# Editing a helical minibinder against a Paenibacillus chemotaxis protein

The target is a methyl-accepting chemotaxis protein from Paenibacillus, possibly just one domain of it. The site is a largely helical surface, with hydrophobic side chains along the middle and charged ones around the margins. The binder, 63 residues long, lays two helices against it.

Target sequence: MNKFNEAFDNAEKVLEKGVDLMCSSHLKTKKSQQMIREYVEEVKNTIQAMTRAHISDVKEITDDTTKRLDSMRSSLDMASLKISEIEGVHSQTIVH

Starting binder: SLEEKIKRLENLIEKGRERKKEILKEADEEDYEEIKELVDEIFDGIEKELKDIIELFKEELKS

Predicted complex (target, then binder):
């Protein structure tokens, strides 16, 4: 996971550097700048799609964990209700 | 899938190599060396990073 995030960040940094280099090379290459810009944009869109897919995988794991915790909480609530019912019966018995 | 992601990145590298050739083919003779230096730095840099990501996906397939 950390290695993928680092690799995605590195790729984005190289894309930004590519744009900076293109901008600093001003004139005469305007057609070439557009052709470079189109490729950089395609690479950027691809990396962002893979990053979103990675985030979605993490979210799916998180949602499953939350579902498990909710099930445990429901079980604890049911156990607590049973304990309260037992204590109430004992309290009534003692009064007698 | 991991295989689909690897193939997509490999296709993107090949597109980059083709785009590099296209840019150099259209470059004027007086600008060629300047454009080549720029294009080499940009495209080779991007290709390296894409190859690094491909290797991470391939390691994931092996494990």
């Amino acid at each position: 996971m950390n290695k993928f995030n680092e690799a995605f960040d590195n790729a984005e940094k190289v894309l930004e550097k590519g744009v900076d280099l293109m901008c600093s090379s001003h004139l005469k290459t305007k057609k070439s700048q557009q052709m470079i810009r189109e490729y950089v944009e395609e690479v950027k869109n691809t990396i962002q799609a893979m990053t979103r897919a990675h985030i979605s995988d993490v979210k799916e794991i998180t949602d499953d964990t939350t579902k498990r915790l909710d099930s445990m909480r429901s079980s604890l609530d049911m156990a607590s209700l049973k304990i309260s019912e037992i204590e109430g019966v004992h309290s009534q018995t003692i009064v007698h | 899938s991991l295989e689909e992601k690897i193939k997509r990145l490999e296709n993107l590298i090949e597109k980059g190599r083709e785009r590099k050739k296209e840019i150099l083919k259209e470059a004027d003779e007086e600008d060629y060396e300047e454009i080549k230096e720029l294009v080499d730095e940009i495209f080779d840099g991007i290709e390296k990073e894409l190859k690094d990501i491909i290797e991470l996906f391939k390691e994931e397939l092996k494990s």

Every structure and outcome here is a computed view of the interface, and none is a laboratory result. Each round edits the incumbent, the best design so far, and is compared with it.

## Round 1: p.Arg19Phe

The edit p.Arg19Phe seems not to matter for predicted binding. In the binder's first helix, Arg19 hydrogen-bonds to the backbone of target Met35 and forms a salt bridge with target Glu38. Phenylalanine gives up both but rests against target Met35, Glu38 and Tyr39, perhaps an even trade. The starting design stays.

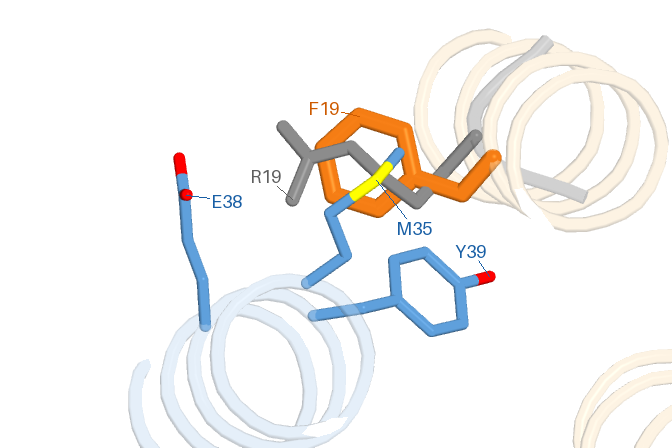
Binder p.Arg19Phe beside target Met35, Glu38 and Tyr39, with the old side chain gray, the new one orange and target residues blue. Dashes in these pictures mark polar contacts in a single prediction; the text goes by what most predictions agree on, which may be fewer bonds.

## Round 2: p.Leu12His

With p.Leu12His, predicted affinity rises. This first-helix position keeps its backbone hydrogen bond to target Tyr39 and its contact with target Glu42, Val43 and Thr46. Histidine adds a hydrogen bond to that threonine, which leucine's side chain cannot make and which may explain the gain. The variant becomes the incumbent.

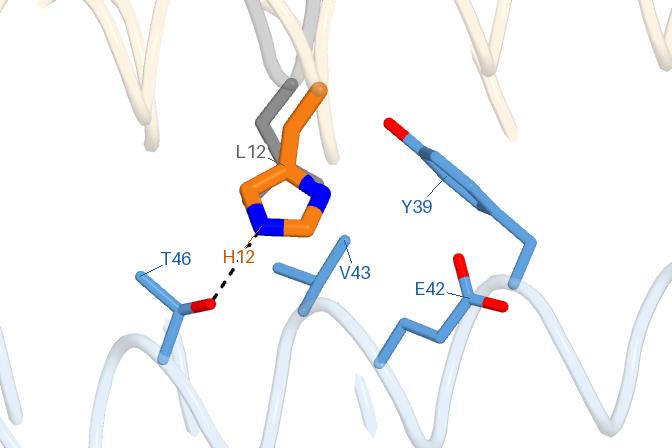
Binder p.Leu12His with target Tyr39, Glu42, Val43 and Thr46.

## Round 3: p.Leu56Ile

The edit p.Leu56Ile probably leaves the binder holding much less tightly, as modelled, and is dropped. Both isomers meet target Lys3 and Phe4 from the end of the second helix. Binder Lys15 loses touch with target Tyr39, but the contacts hardly explain so large a loss.

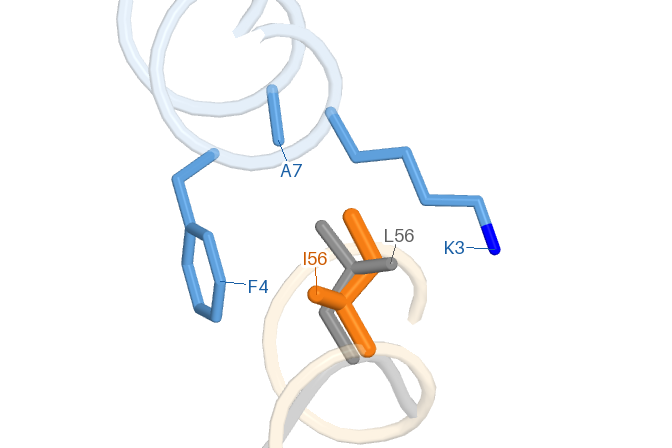
Binder p.Leu56Ile with target Lys3, Phe4 and Ala7.

## Round 4: p.Ile46Met

Predicted binding seems indifferent to p.Ile46Met. Isoleucine, midway along the second helix, touches target Leu15 and Tyr39, whereas the longer methionine reaches target Ile47. The pose shifts, costing binder His12 its backbone hydrogen bond while binder Lys5 gains a salt bridge to target Asp57. These changes may cancel, and the incumbent stands.

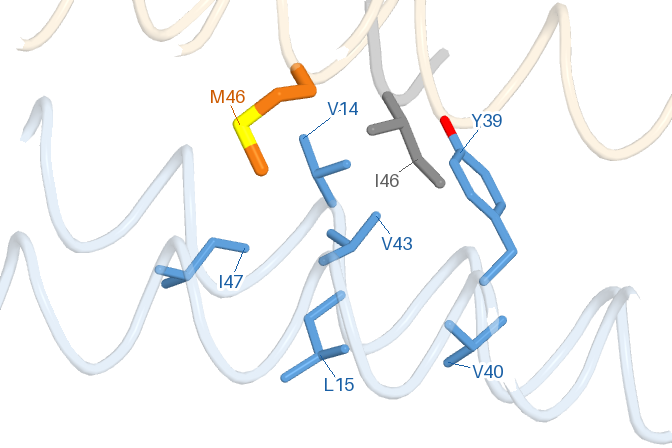
Binder p.Ile46Met with target Leu15, Tyr39, Val43 and Ile47.

## Round 5: p.Arg19Gln

With p.Arg19Gln, computed affinity stays about where it was. Glutamine still touches target Met35 but loses arginine's hydrogen bond and salt bridge, suggesting that those polar links contribute little overall. Arg19 stays in the binder.

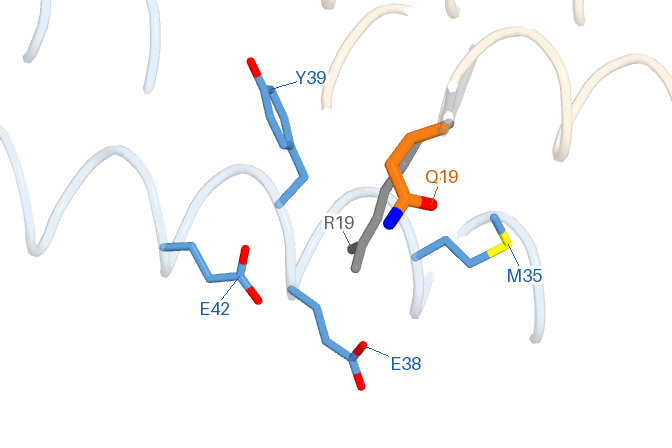
Binder p.Arg19Gln with target Met35, Glu38, Tyr39 and Glu42.

## Round 6: p.Ile42His

The prediction is that p.Ile42His leaves the binder less tightly bound. From the second helix, isoleucine covers target Gly18, Leu21 and Ile36. Histidine loses the Ile36 contact, and neighbouring binder Glu41 comes away from target Leu21. A polar ring probably suits this greasy patch poorly, and the edit is discarded.

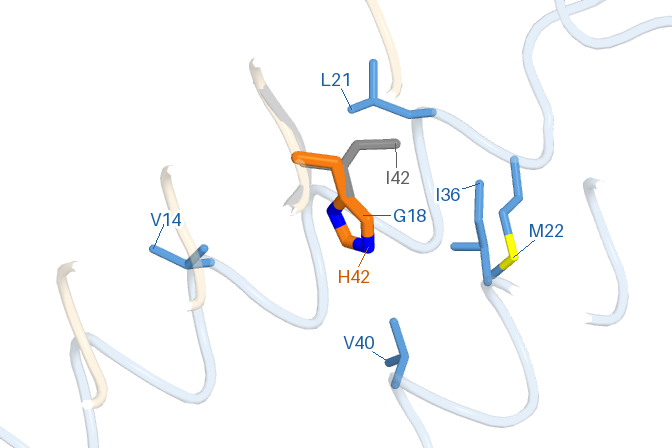
Binder p.Ile42His with target Gly18, Leu21, Met22 and Ile36.

## Round 7: p.Glu26Gln/p.Leu56Phe

Together, p.Glu26Gln/p.Leu56Phe seem to hurt predicted binding badly. Neutralizing binder Glu26, late in the first helix, removes its salt bridge to target Lys31 and leaves only glancing contact. Phenylalanine meets target Lys3 and Phe4 as leucine did. Either edit could be responsible, and neither is kept.

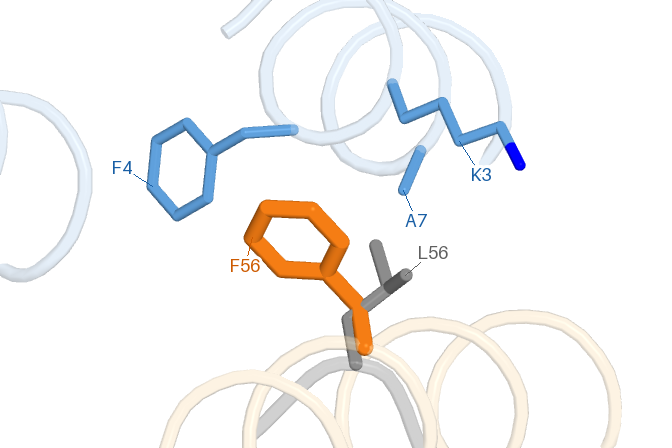
Binder p.Leu56Phe with target Lys3, Phe4 and Ala7.

## Round 8: p.Leu50Glu

With p.Leu50Glu, modelled affinity falls. Leucine in the second helix sits against target Val43, while glutamate finds no lasting partner. The pose shifts and binder His12 loses its backbone hydrogen bond. A charge is probably unwelcome beside the valine, and the incumbent keeps its leucine.

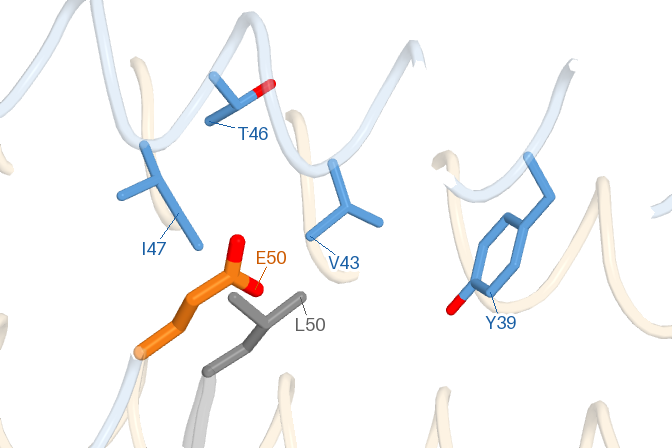
Binder p.Leu50Glu with target Tyr39, Val43, Thr46 and Ile47.

## Round 9: p.Gly16Val

Predicted binding is probably far weaker after p.Gly16Val, which is rejected. The first-helix glycine just grazes target Tyr39, so there may be no room for a side chain. The variant cannot be placed on the target with confidence, leaving its contacts unknown.

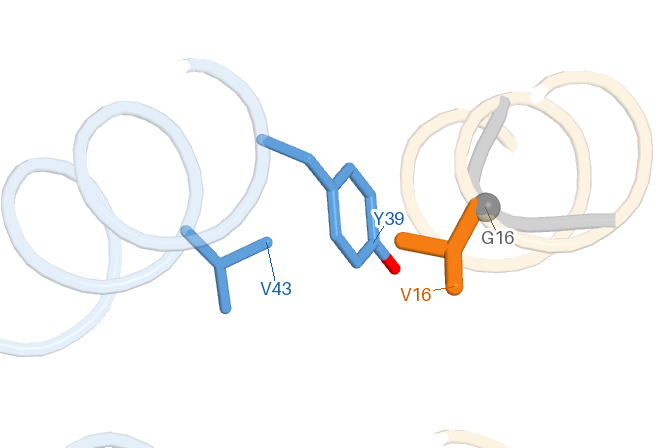
Binder p.Gly16Val laid onto the earlier design's pose, with target Tyr39 and Val43.

## Round 10: p.Glu41Lys

The edit p.Glu41Lys seems to help predicted binding. In the second helix, glutamate forms a salt bridge with target Lys17 and leans on target Leu21. Lysine keeps only the leucine contact, so the contacts do not explain the improvement. This is the new incumbent, carrying both His12 and Lys41.

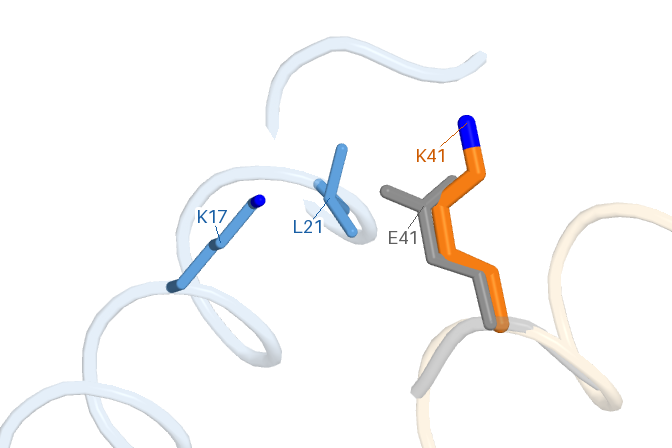
Binder p.Glu41Lys with target Lys17 and Leu21.

## Round 11: p.Glu49Ser/p.Leu56His

With p.Glu49Ser/p.Leu56His, expected affinity falls steeply. Binder Glu49, in the second helix, spans target Asn10, Ala11 and Val14, but the short serine reaches only Ala11. Histidine retains target Lys3 and loses target Phe4. Both edits thin the interface, so the blame cannot be apportioned, and both are dropped.

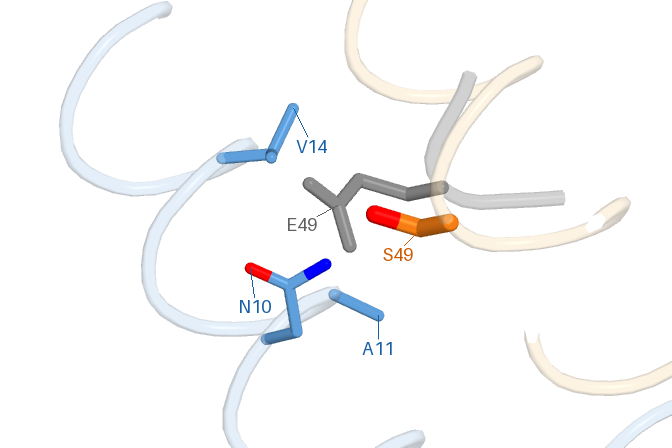
Binder p.Glu49Ser with target Asn10, Ala11 and Val14.

## Round 12: p.Arg19Ile

The edit p.Arg19Ile probably leaves the modelled complex about as tight as before. Isoleucine touches target Met35 and Tyr39 without arginine's polar links. Every residue tried here keeps the Met35 contact, which may be all this position needs. The incumbent is unchanged.

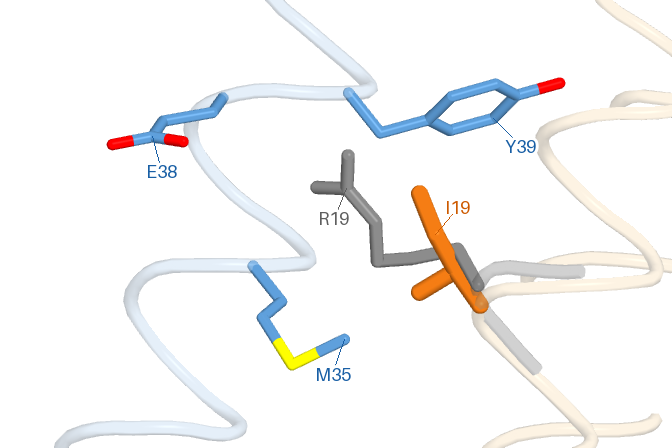
Binder p.Arg19Ile with target Met35, Glu38 and Tyr39.

## Round 13: p.Lys5Arg/p.Phe57Tyr

The pair p.Lys5Arg/p.Phe57Tyr seems to strengthen predicted binding. Early in the first helix, arginine keeps lysine's contact with target Met50 and adds a salt bridge to target Asp57. At the end of the second, tyrosine retains target Phe4 and Met50 but loses target Phe8. The bridge is a plausible contributor, though neither edit is tested alone. Both join the incumbent.

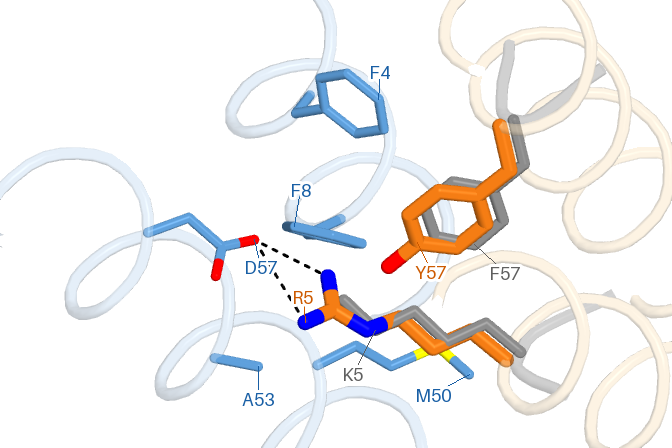
Binder p.Lys5Arg/p.Phe57Tyr with target Phe4, Phe8, Met50 and Asp57.

## Round 14: p.Gly16Trp

With p.Gly16Trp, predicted affinity drops sharply. Where glycine only brushed target Tyr39, tryptophan engages target Tyr39, Glu42, Val43 and Thr46, the patch binder His12 had occupied. The pose shifts, His12 loses its backbone hydrogen bond, and binder Arg5 leaves target Met50. As with valine, added bulk seems to prevent the original close approach, so glycine stays.

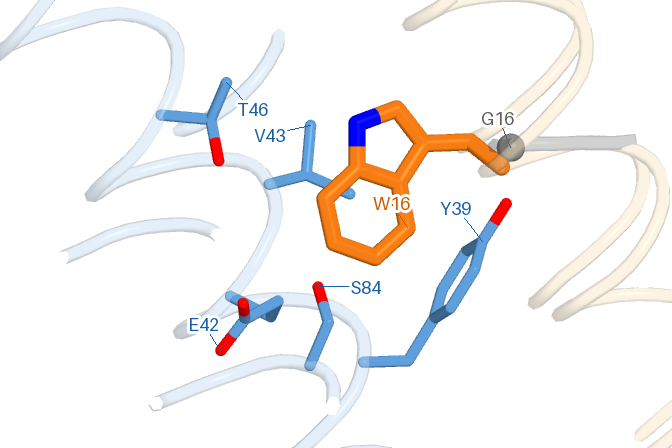
Binder p.Gly16Trp, with the old binder laid onto the new pose, beside target Tyr39, Glu42, Val43 and Thr46.

## Round 15: p.Glu49Leu

As computed, p.Glu49Leu probably leaves the binder far less tightly bound. Leucine keeps target Ala11 and Val14 but loses Asn10, as serine did. Binder Leu50 and Ile53 also lose target Val43 and Ala7, respectively. Glutamate's reach and polar tip may suit this partly polar edge better, and it is retained.

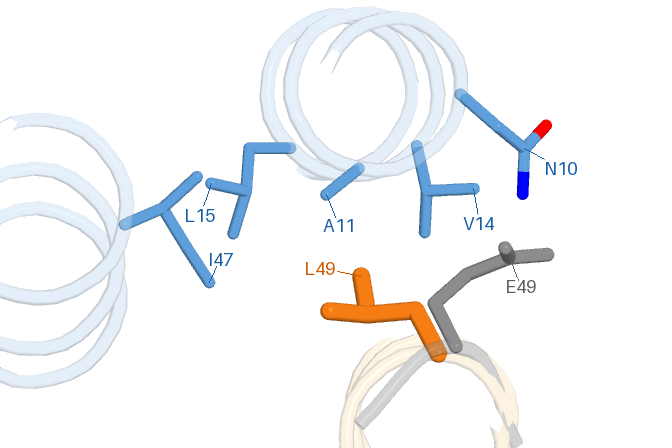
Binder p.Glu49Leu with target Asn10, Ala11 and Val14.

## Round 16: p.Tyr57Met

The edit p.Tyr57Met seems to hurt predicted binding. Tyrosine touches target Phe4 and Met50, while methionine keeps Phe4 and exchanges Met50 for Phe8. Both aromatic residues seen here reach Met50, so a broad ring may fill this corner better than a flexible chain. Tyrosine stays.

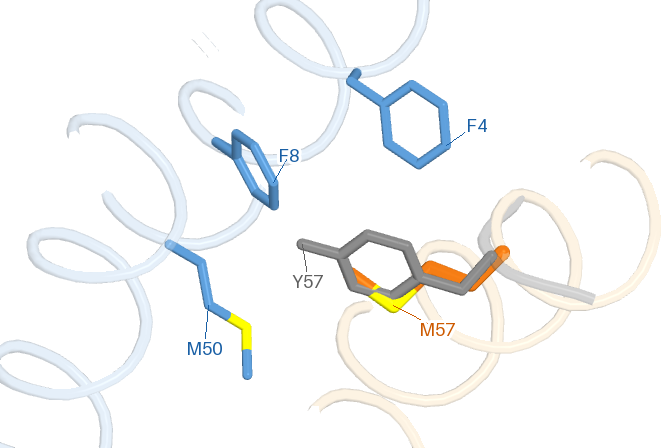
Binder p.Tyr57Met with target Phe4, Phe8 and Met50.

## Round 17: p.Leu38Lys/p.Leu50Lys

With p.Leu38Lys/p.Leu50Lys, computed affinity plunges, and no reliable placement emerges. In the incumbent's second helix, Leu38 meets target Leu21, Ser25 and Leu27, and Leu50 meets target Val43. Putting charges against these largely nonpolar surfaces is probably costly, but the two effects cannot be separated. Neither edit is kept.

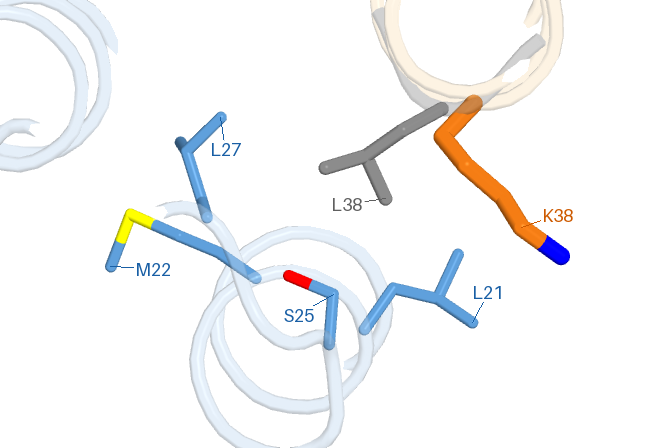
Binder p.Leu38Lys laid onto the earlier design's pose, with target Leu21, Met22, Ser25 and Leu27.

## Round 18: p.Leu38Ile

Modelled binding is probably just as tight with p.Leu38Ile. Isoleucine keeps target Ser25 but loses target Leu21 and Leu27, while binder Ile42 picks up target Ile36. This spot appears to tolerate a different hydrophobic shape, and the incumbent stands.

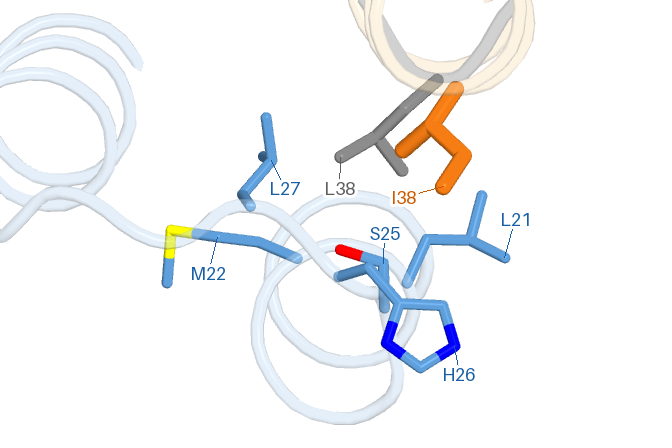
Binder p.Leu38Ile with target Leu21, Ser25 and Leu27.

## The final design

The best design is the incumbent from round 13, carrying p.Lys5Arg/p.Leu12His/p.Glu41Lys/p.Phe57Tyr. It is predicted to bind far better than the starting design, with a confidently modelled interface.

Final binder: SLEERIKRLENHIEKGRERKKEILKEADEEDYEEIKELVDKIFDGIEKELKDIIELYKEELKS

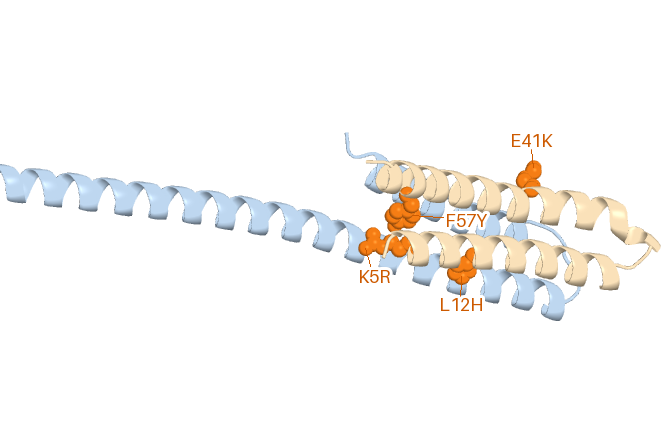
The final complex, with the target pale blue, the binder pale orange and side chains that differ from the start as orange spheres.

## What this target wants

On the binder's first helix, the predictions favor histidine at 12, hydrogen-bonded to target Thr46, and glycine at 16, next to target Tyr39. Position 19 accepts varied side chains that touch target Met35. Arginine at 5, bridging to target Asp57, is favored in combination with tyrosine at 57.

On the second helix, they favor a hydrophobic stripe: leucine or isoleucine at 38, isoleucine at 42, isoleucine or methionine at 46, leucine at 50 and 56, and an aromatic ring at 57. Binder Phe43 and Ile53 complete the stripe but are untested. Along its edge, glutamate is preferred at 49 and lysine at 41, the latter for reasons the contacts leave open.

The predictions argue against bulk at binder position 16, polar or charged groups at 42 and 50, leucine at 49, and even the modest change to isoleucine at 56.